# Nanobody recognition of a DUF6673 domain-containing protein

This site on a DUF6673 domain-containing protein from Erysipelotrichales mixes nonpolar and charged side chains on helices beside a loop. A nanobody must cover the oily surface without stripping water from charges it cannot pair.

Target: MSQYKIPEWEINGVKLPFDFDDLDTMERYKKALAQMNKDAKTVIVEGDRAEIIKSHYDIFSKVYDTIFGEGTSEKIFKGKANLRQCFETYDNFVEFVKQCRNRSDNAYNQRMQKYIGKDKRNKRKHK

Starting nanobody: QVQLQESGGGLVQAGGSLRLSCAASGTTFKYSVVGWYRQAPGKEREFVAAIYWVGATNYADSVKGRFTISRDNAKNTVYLQMNSLKPEDTAVYYCAVYDLHYSSMRIRPYWGQGTQVTVSS

Modelled complex:
Amino acid sequence: MSQYKIPEWEINGVKLPFDFDDLDTMERYKKALAQMNKDAKTVIVEGDRAEIIKSHYDIFSKVYDTIFGEGTSEKIFKGKANLRQCFETYDNFVEFVKQCRNRSDNAYNQRMQKYIGKDKRNKRKHK
Amino acid sequence: QVQLQESGGGLVQAGGSLRLSCAASGTTFKYSVVGWYRQAPGKEREFVAAIYWVGATNYADSVKGRFTISRDNAKNTVYLQMNSLKPEDTAVYYCAVYDLHYSSMRIRPYWGQGTQVTVSS
Repeated sequence: MSQYKIPEWEINGVKLPFDFDDLDTMERYKKALAQMNKDAKTVIVEGDRAEIIKSHYDIFSKVYDTIFGEGTSEKIFKGKANLRQCFETYDNFVEFVKQCRNRSDNAYNQRMQKYIGKDKRNKRKHK
Repeated sequence: QVQLQESGGGLVQAGGSLRLSCAASGTTFKYSVVGWYRQAPGKEREFVAAIYWVGATNYADSVKGRFTISRDNAKNTVYLQMNSLKPEDTAVYYCAVYDLHYSSMRIRPYWGQGTQVTVSS
């Protein structure tokens, strides 16, 4: 029986499950990042500040809605577009995903050590 | 208050390589979009490459495949690796930083003073 607890991204009172070992979750995550990389090339970075803020807000909102479902960004931002908050929230998300990856990698490595053998000196042979 | 210092320019033979650096201070660098532009004598300043906060990059067609932009947020520095240089790459190269936390109602880039790149045959 599995005792694995799916990590939750906690942001602005919202809890969002993110299973780094789930195929559908990783496909949505990959799609969101690919779309953000494309959209970032068209973001407004010069000129009217309101347009700059809106263009960034729209890009980040699409990331969370793609990964976690429609309406997620409205829960996170409460419908308020703030440029500083957009970047700080994304930094928080990136750090959270990094932790999820490390947790998954460590659990996999521990399982593989169990099946490969009992000699702890072999740890450096796997990446 | 944002200050930019370009370096790494010089004279190089066609086919050679140079690495330009743009060091920034007085900005929240990791959230900035940073671009490289160039201006040859008698021409308007033209876009070369940009790097965005998420690491996405964009290149002018004339440099795609030869130039690589990268950033090191710990050093507040952006690099332009220029390979397979051609005489038509001869220009003054400028760094532009779009500091999005500035409170002005209109956002304009901060420019460096430029660094000369001369490619001879």

All structures here are predicted, and every outcome is computed from them rather than measured. Numbering is sequential along each chain, not by an antibody scheme. Each mutant is built on and compared with the baseline, the best design so far, and only improvements are carried forward.

## 1. Positions 30 and 103

Swapping K to I at position 30 and S to P at position 103 weakens predicted binding. Binder K30, in CDR1, forms a salt bridge with target D91 that isoleucine cannot make, while proline may constrain CDR3 near target R49. No reliable pose emerges to test either explanation.

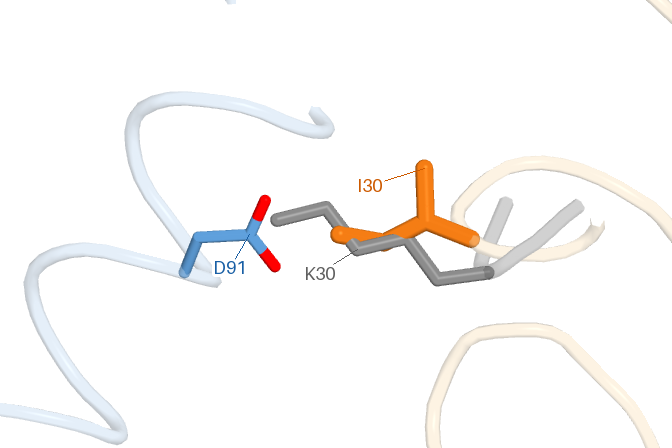
K to I at position 30 beside target D91, with the old side chain gray, the new orange and the target blue. These views use one predicted model apiece and draw its polar contacts as dashes; some don't hold up in repeat predictions, and the text doesn't count them.

## 2. Positions 52, 57 and 103

Here Y to E at position 52, T to L at 57 and S to G at 103 lower modelled binding. Binder Y52, in CDR2, rests against target A40, K41 and V43; the other two hardly make contact. The mutant's placement is uncertain, but glutamate probably suits that largely nonpolar patch poorly.

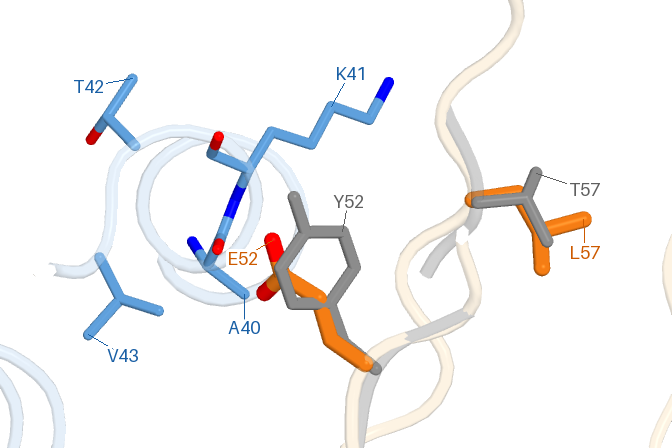
Y to E at 52 and T to L at 57, overlaid on the baseline pose near target A40, K41 and V43.

## 3. Positions 98 and 109

Given Y to F at position 98 and P to H at 109, the binder is expected to bind worse. In CDR3, Y98 meets target V45 and E46, and P109 meets E46. Losing a hydroxyl or proline's rigidity may unsettle this packing, though the new contacts are unresolved.

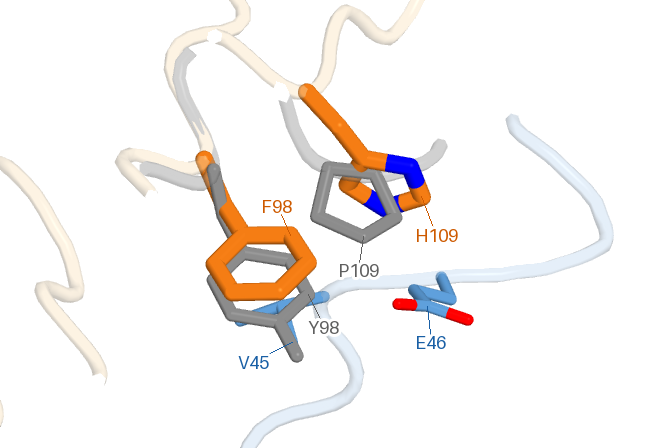
Y to F at 98 and P to H at 109, beside target V45 and E46.

## 4. Positions 52, 53 and 105

What Y to R at position 52, W to I at 53 and M to S at 105 do to computed binding is weaken it. CDR2 loses two aromatics, including W53, which touches target V43, H56, F60 and F87. Binder M105 bonds to target R49 through backbone atoms that serine retains. Without a dependable pose, the cause stays open.

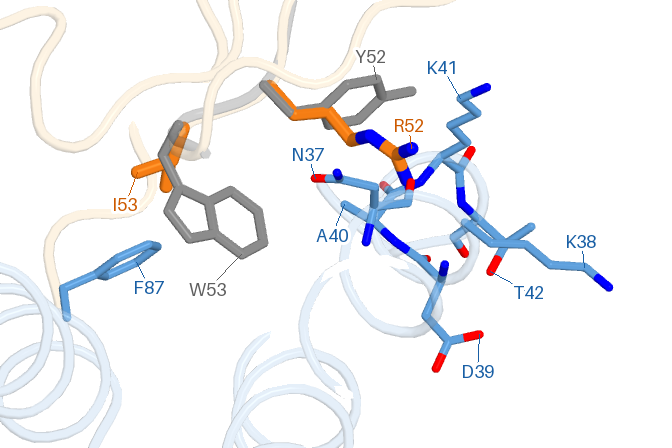
Y to R at 52 and W to I at 53, overlaid on the baseline pose near target A40, K41 and F87.

## 5. Positions 52, 53 and 101

Here Y to R at position 52, W to I at 53 and H to L at 101 lower predicted binding. Binder H101 only grazes target R49, R84 and F87. The pose is again doubtful, and suspicion falls on the CDR2 swaps shared with mutant 4.

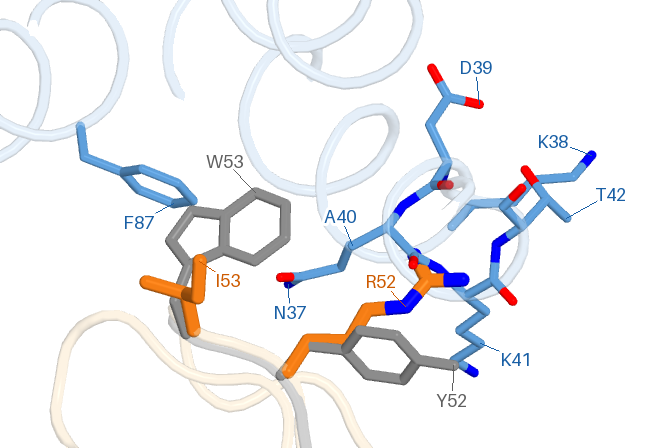
Y to R at 52 and W to I at 53, superposed on the baseline pose beside target A40, K41 and F87.

## 6. Positions 53 and 102

With W to V at position 53 and Y to G at 102, the binder is predicted to bind better. Binder V53 keeps only target F87 among tryptophan's partners, while G102 makes a backbone hydrogen bond to target R49, which tyrosine merely brushed. Less bulk may let both loops settle, though neither swap is tested alone. This becomes the baseline.

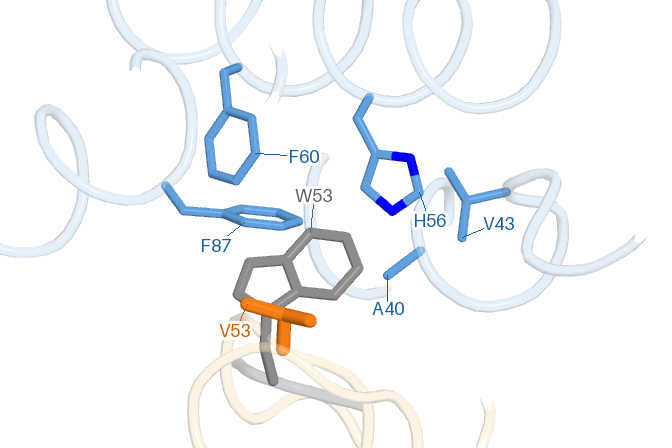
W to V at 53, among target V43, H56, F60 and F87.

## 7. Positions 52, 54 and 105

The effect of Y to R at position 52, V to F at 54 and M to S at 105 is weaker modelled binding. Binder V54 nestles against target M36, F60 and Y90, where phenylalanine may be too large. The binder's Y52 ring is also lost, and no trustworthy pose separates these effects.

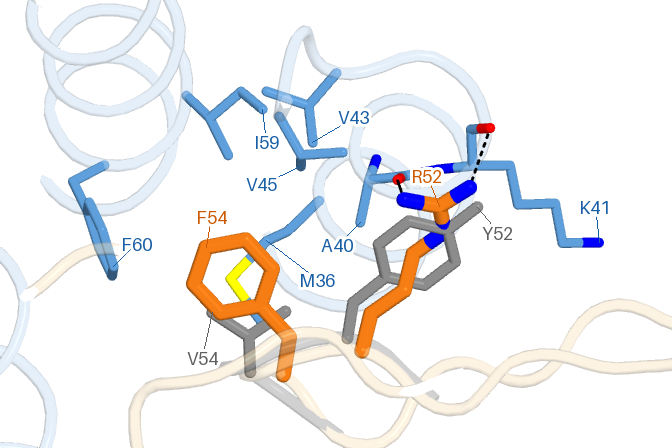
V to F at 54 and Y to R at 52, near target M36, A40, V43 and F60.

## 8. Positions 30, 33 and 58

Here K to T at position 30, V to M at 33 and N to Q at 58 sharply lower predicted binding. Threonine cannot keep the salt bridge to target D91. Longer side chains may also crowd target V45 and K41, which binder V33 and N58 respectively touch, but the new geometry is uncertain.

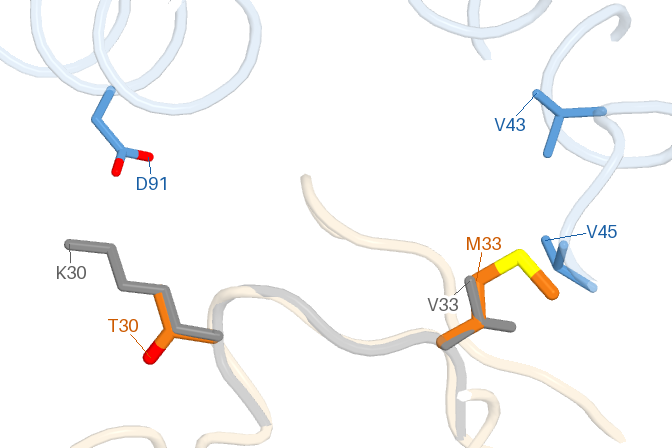
V to M at 33 and K to T at 30, overlaid on the baseline pose near target V45 and D91.

## 9. Positions 56, 104 and 107

Given A to T at position 56, S to A at 104 and I to V at 107, the binder is expected to bind better. Binder T56 adds a hydrogen bond to target N37 and reaches A40 and K41, a plausible source of the gain. Binder V107 preserves the backbone bond to target G47 and contact with I52. Position 104 still skims target R49, and binder H101 draws back from target R84. All three swaps enter the baseline.

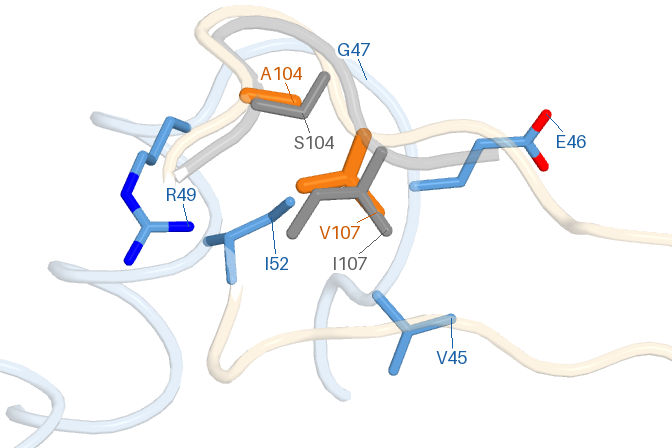
I to V at 107 and S to A at 104, beside target G47, R49 and I52.

## 10. Positions 56, 101 and 107

What T to A at position 56, H to L at 101 and V to I at 107 do to predicted binding is strengthen it greatly. Binder L101 lies against target L83, R84 and F87, where histidine scarcely reached R84. The other swaps are reversions, surrendering the hydrogen bond to target N37 and keeping the G47 and I52 contacts. Binder Y31 and Y52 gain target E88 and V45, respectively. Nonpolar burial by leucine probably contributes, although it did not rescue mutant 5. This is the new baseline.

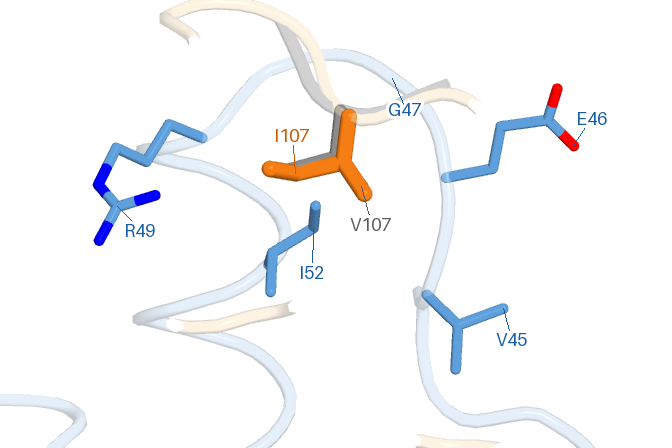
V to I at 107, beside target G47, R49 and I52.

## 11. Positions 31, 101 and 102

Here Y to D at position 31, L to V at 101 and G to Y at 102 lower computed binding steeply. Binder Y31 contacts target F87 and E88 and hydrogen-bonds to D91, so aspartate would face two like charges. Valine has less reach than leucine, and tyrosine may disturb the backbone bond to target R49. No firm pose confirms these inferences.

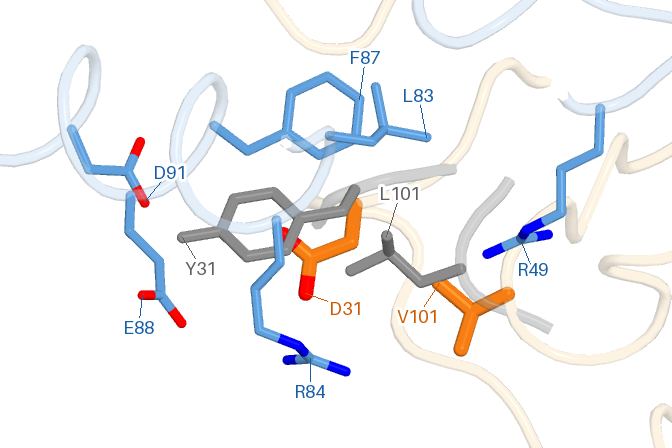
Y to D at 31 and L to V at 101, overlaid on the baseline pose near target L83, F87 and D91.

## 12. Positions 52 and 101

With Y to E at position 52 and L to W at 101, the binder is predicted to bind far worse. Glutamate brings charge toward target V43 and V45, while tryptophan may overfill leucine's place against target L83, R84 and F87. The mutant cannot be placed reliably.

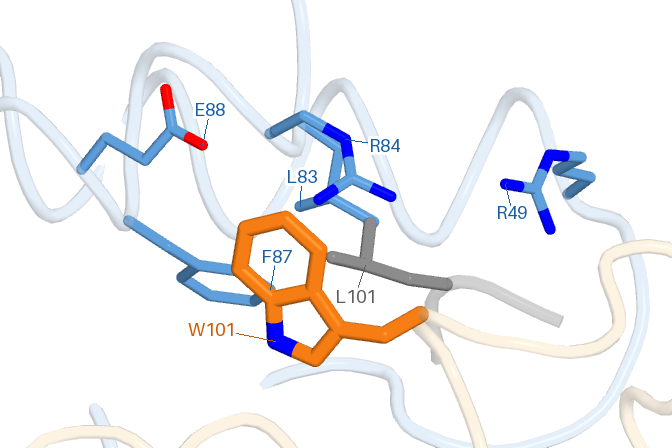
L to W at 101, overlaid on the baseline pose near target L83, R84 and F87.

## 13. Positions 30 and 31

Swapping K to P at position 30 and Y to G at 31 greatly weakens modelled binding. Both side chains that bond to target D91 disappear, along with ring contact to target F87. The CDR1 backbone may also change, though the pose is undetermined.

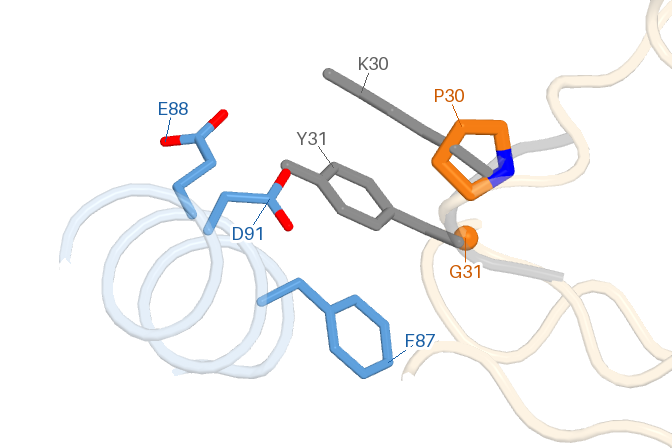
Y to G at 31 and K to P at 30, overlaid on the baseline pose near target F87, E88 and D91.

## 14. Positions 31, 100 and 101

Here Y to F at position 31 and L to I at both 100 and 101 lower predicted binding drastically. The pose changes, and all three leave target F87. Binder F31, lacking the hydroxyl for target D91, moves to the patch around H56 and F60. Binder I100 meets target Y90, and I101 meets target L33, M36 and N37. Even conservative swaps can together undo a modelled fit.

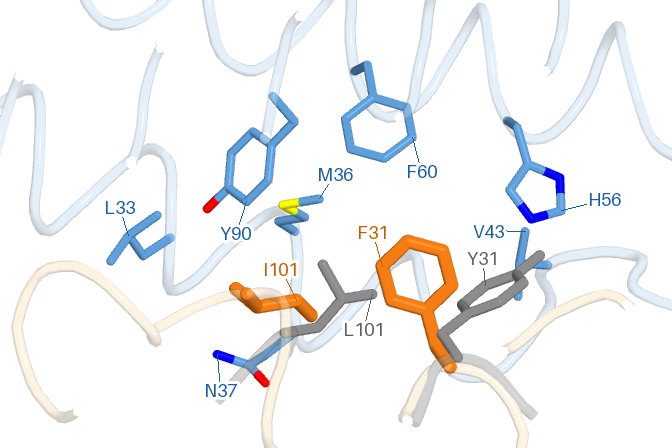
Y to F at 31 and L to I at 101, with the old binder laid onto the new pose near target M36, F60 and Y90.

## 15. Positions 53, 104 and 105

Given V to I at position 53, A to S at 104 and M to G at 105, the binder is expected to bind worse. Binder I53 adds target F60 to its F87 contact, S104 gains a backbone hydrogen bond to target R49, and G105 keeps its own. These contacts do not explain the loss.

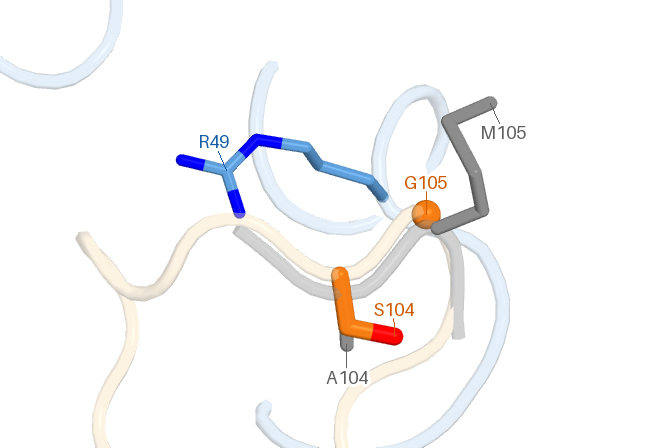
M to G at 105 and A to S at 104, beside target R49.

## 16. Positions 33, 52 and 104

Swapping V to P at position 33, Y to W at 52 and A to R at 104 leaves predicted binding about as it is. Binder P33 still touches target V45, W52 reaches target M36, I59 and F60 and hydrogen-bonds to H56, and R104 gains a backbone bond to target R49. The new contacts bring no clear advantage, so the baseline stands.

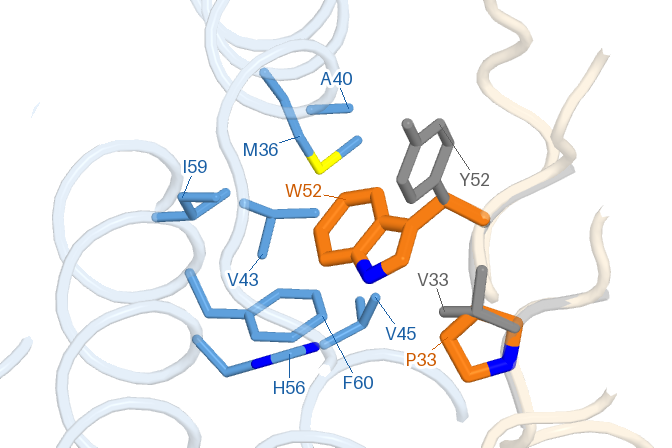
Y to W at 52 and V to P at 33, among target M36, V45, H56 and F60.

## What the target wants

Mutant 10 is the best design, with far stronger predicted binding than the start. It carries W to V at position 53, H to L at 101, Y to G at 102 and S to A at 104.

Final nanobody: QVQLQESGGGLVQAGGSLRLSCAASGTTFKYSVVGWYRQAPGKEREFVAAIYVVGATNYADSVKGRFTISRDNAKNTVYLQMNSLKPEDTAVYYCAVYDLLGSAMRIRPYWGQGTQVTVSS

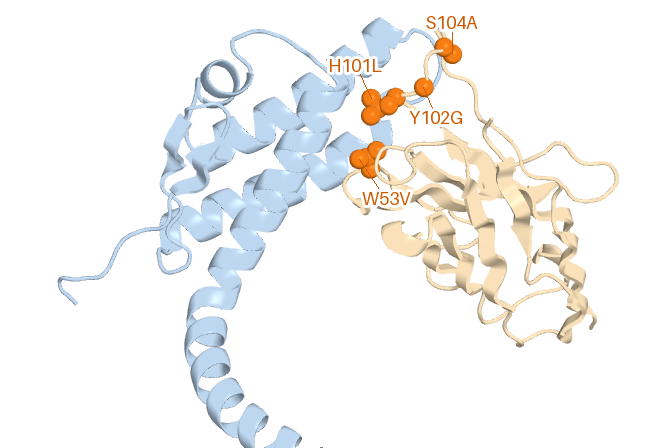
The final complex, with the target pale blue, the binder pale orange and side chains that differ from the start as orange spheres.

The predictions favor surrounding target F87 with binder Y31, V53, L100 and L101, while binder K30 and the Y31 hydroxyl pair with target D91. In CDR2, they favor an aromatic at 52 against target A40 and V43, and compact valines at 53 and 54. In CDR3, they favor glycine at 102 and backbone hydrogen bonds from positions 100, 102, 105 and 107 to target R49 and G47.

They disfavor combinations that put charge at 52, remove the partners of target D91, or replace L101 with valine, isoleucine or tryptophan. Because the swaps come in groups, each preference is an inference, and extra contacts alone do not ensure better predicted binding.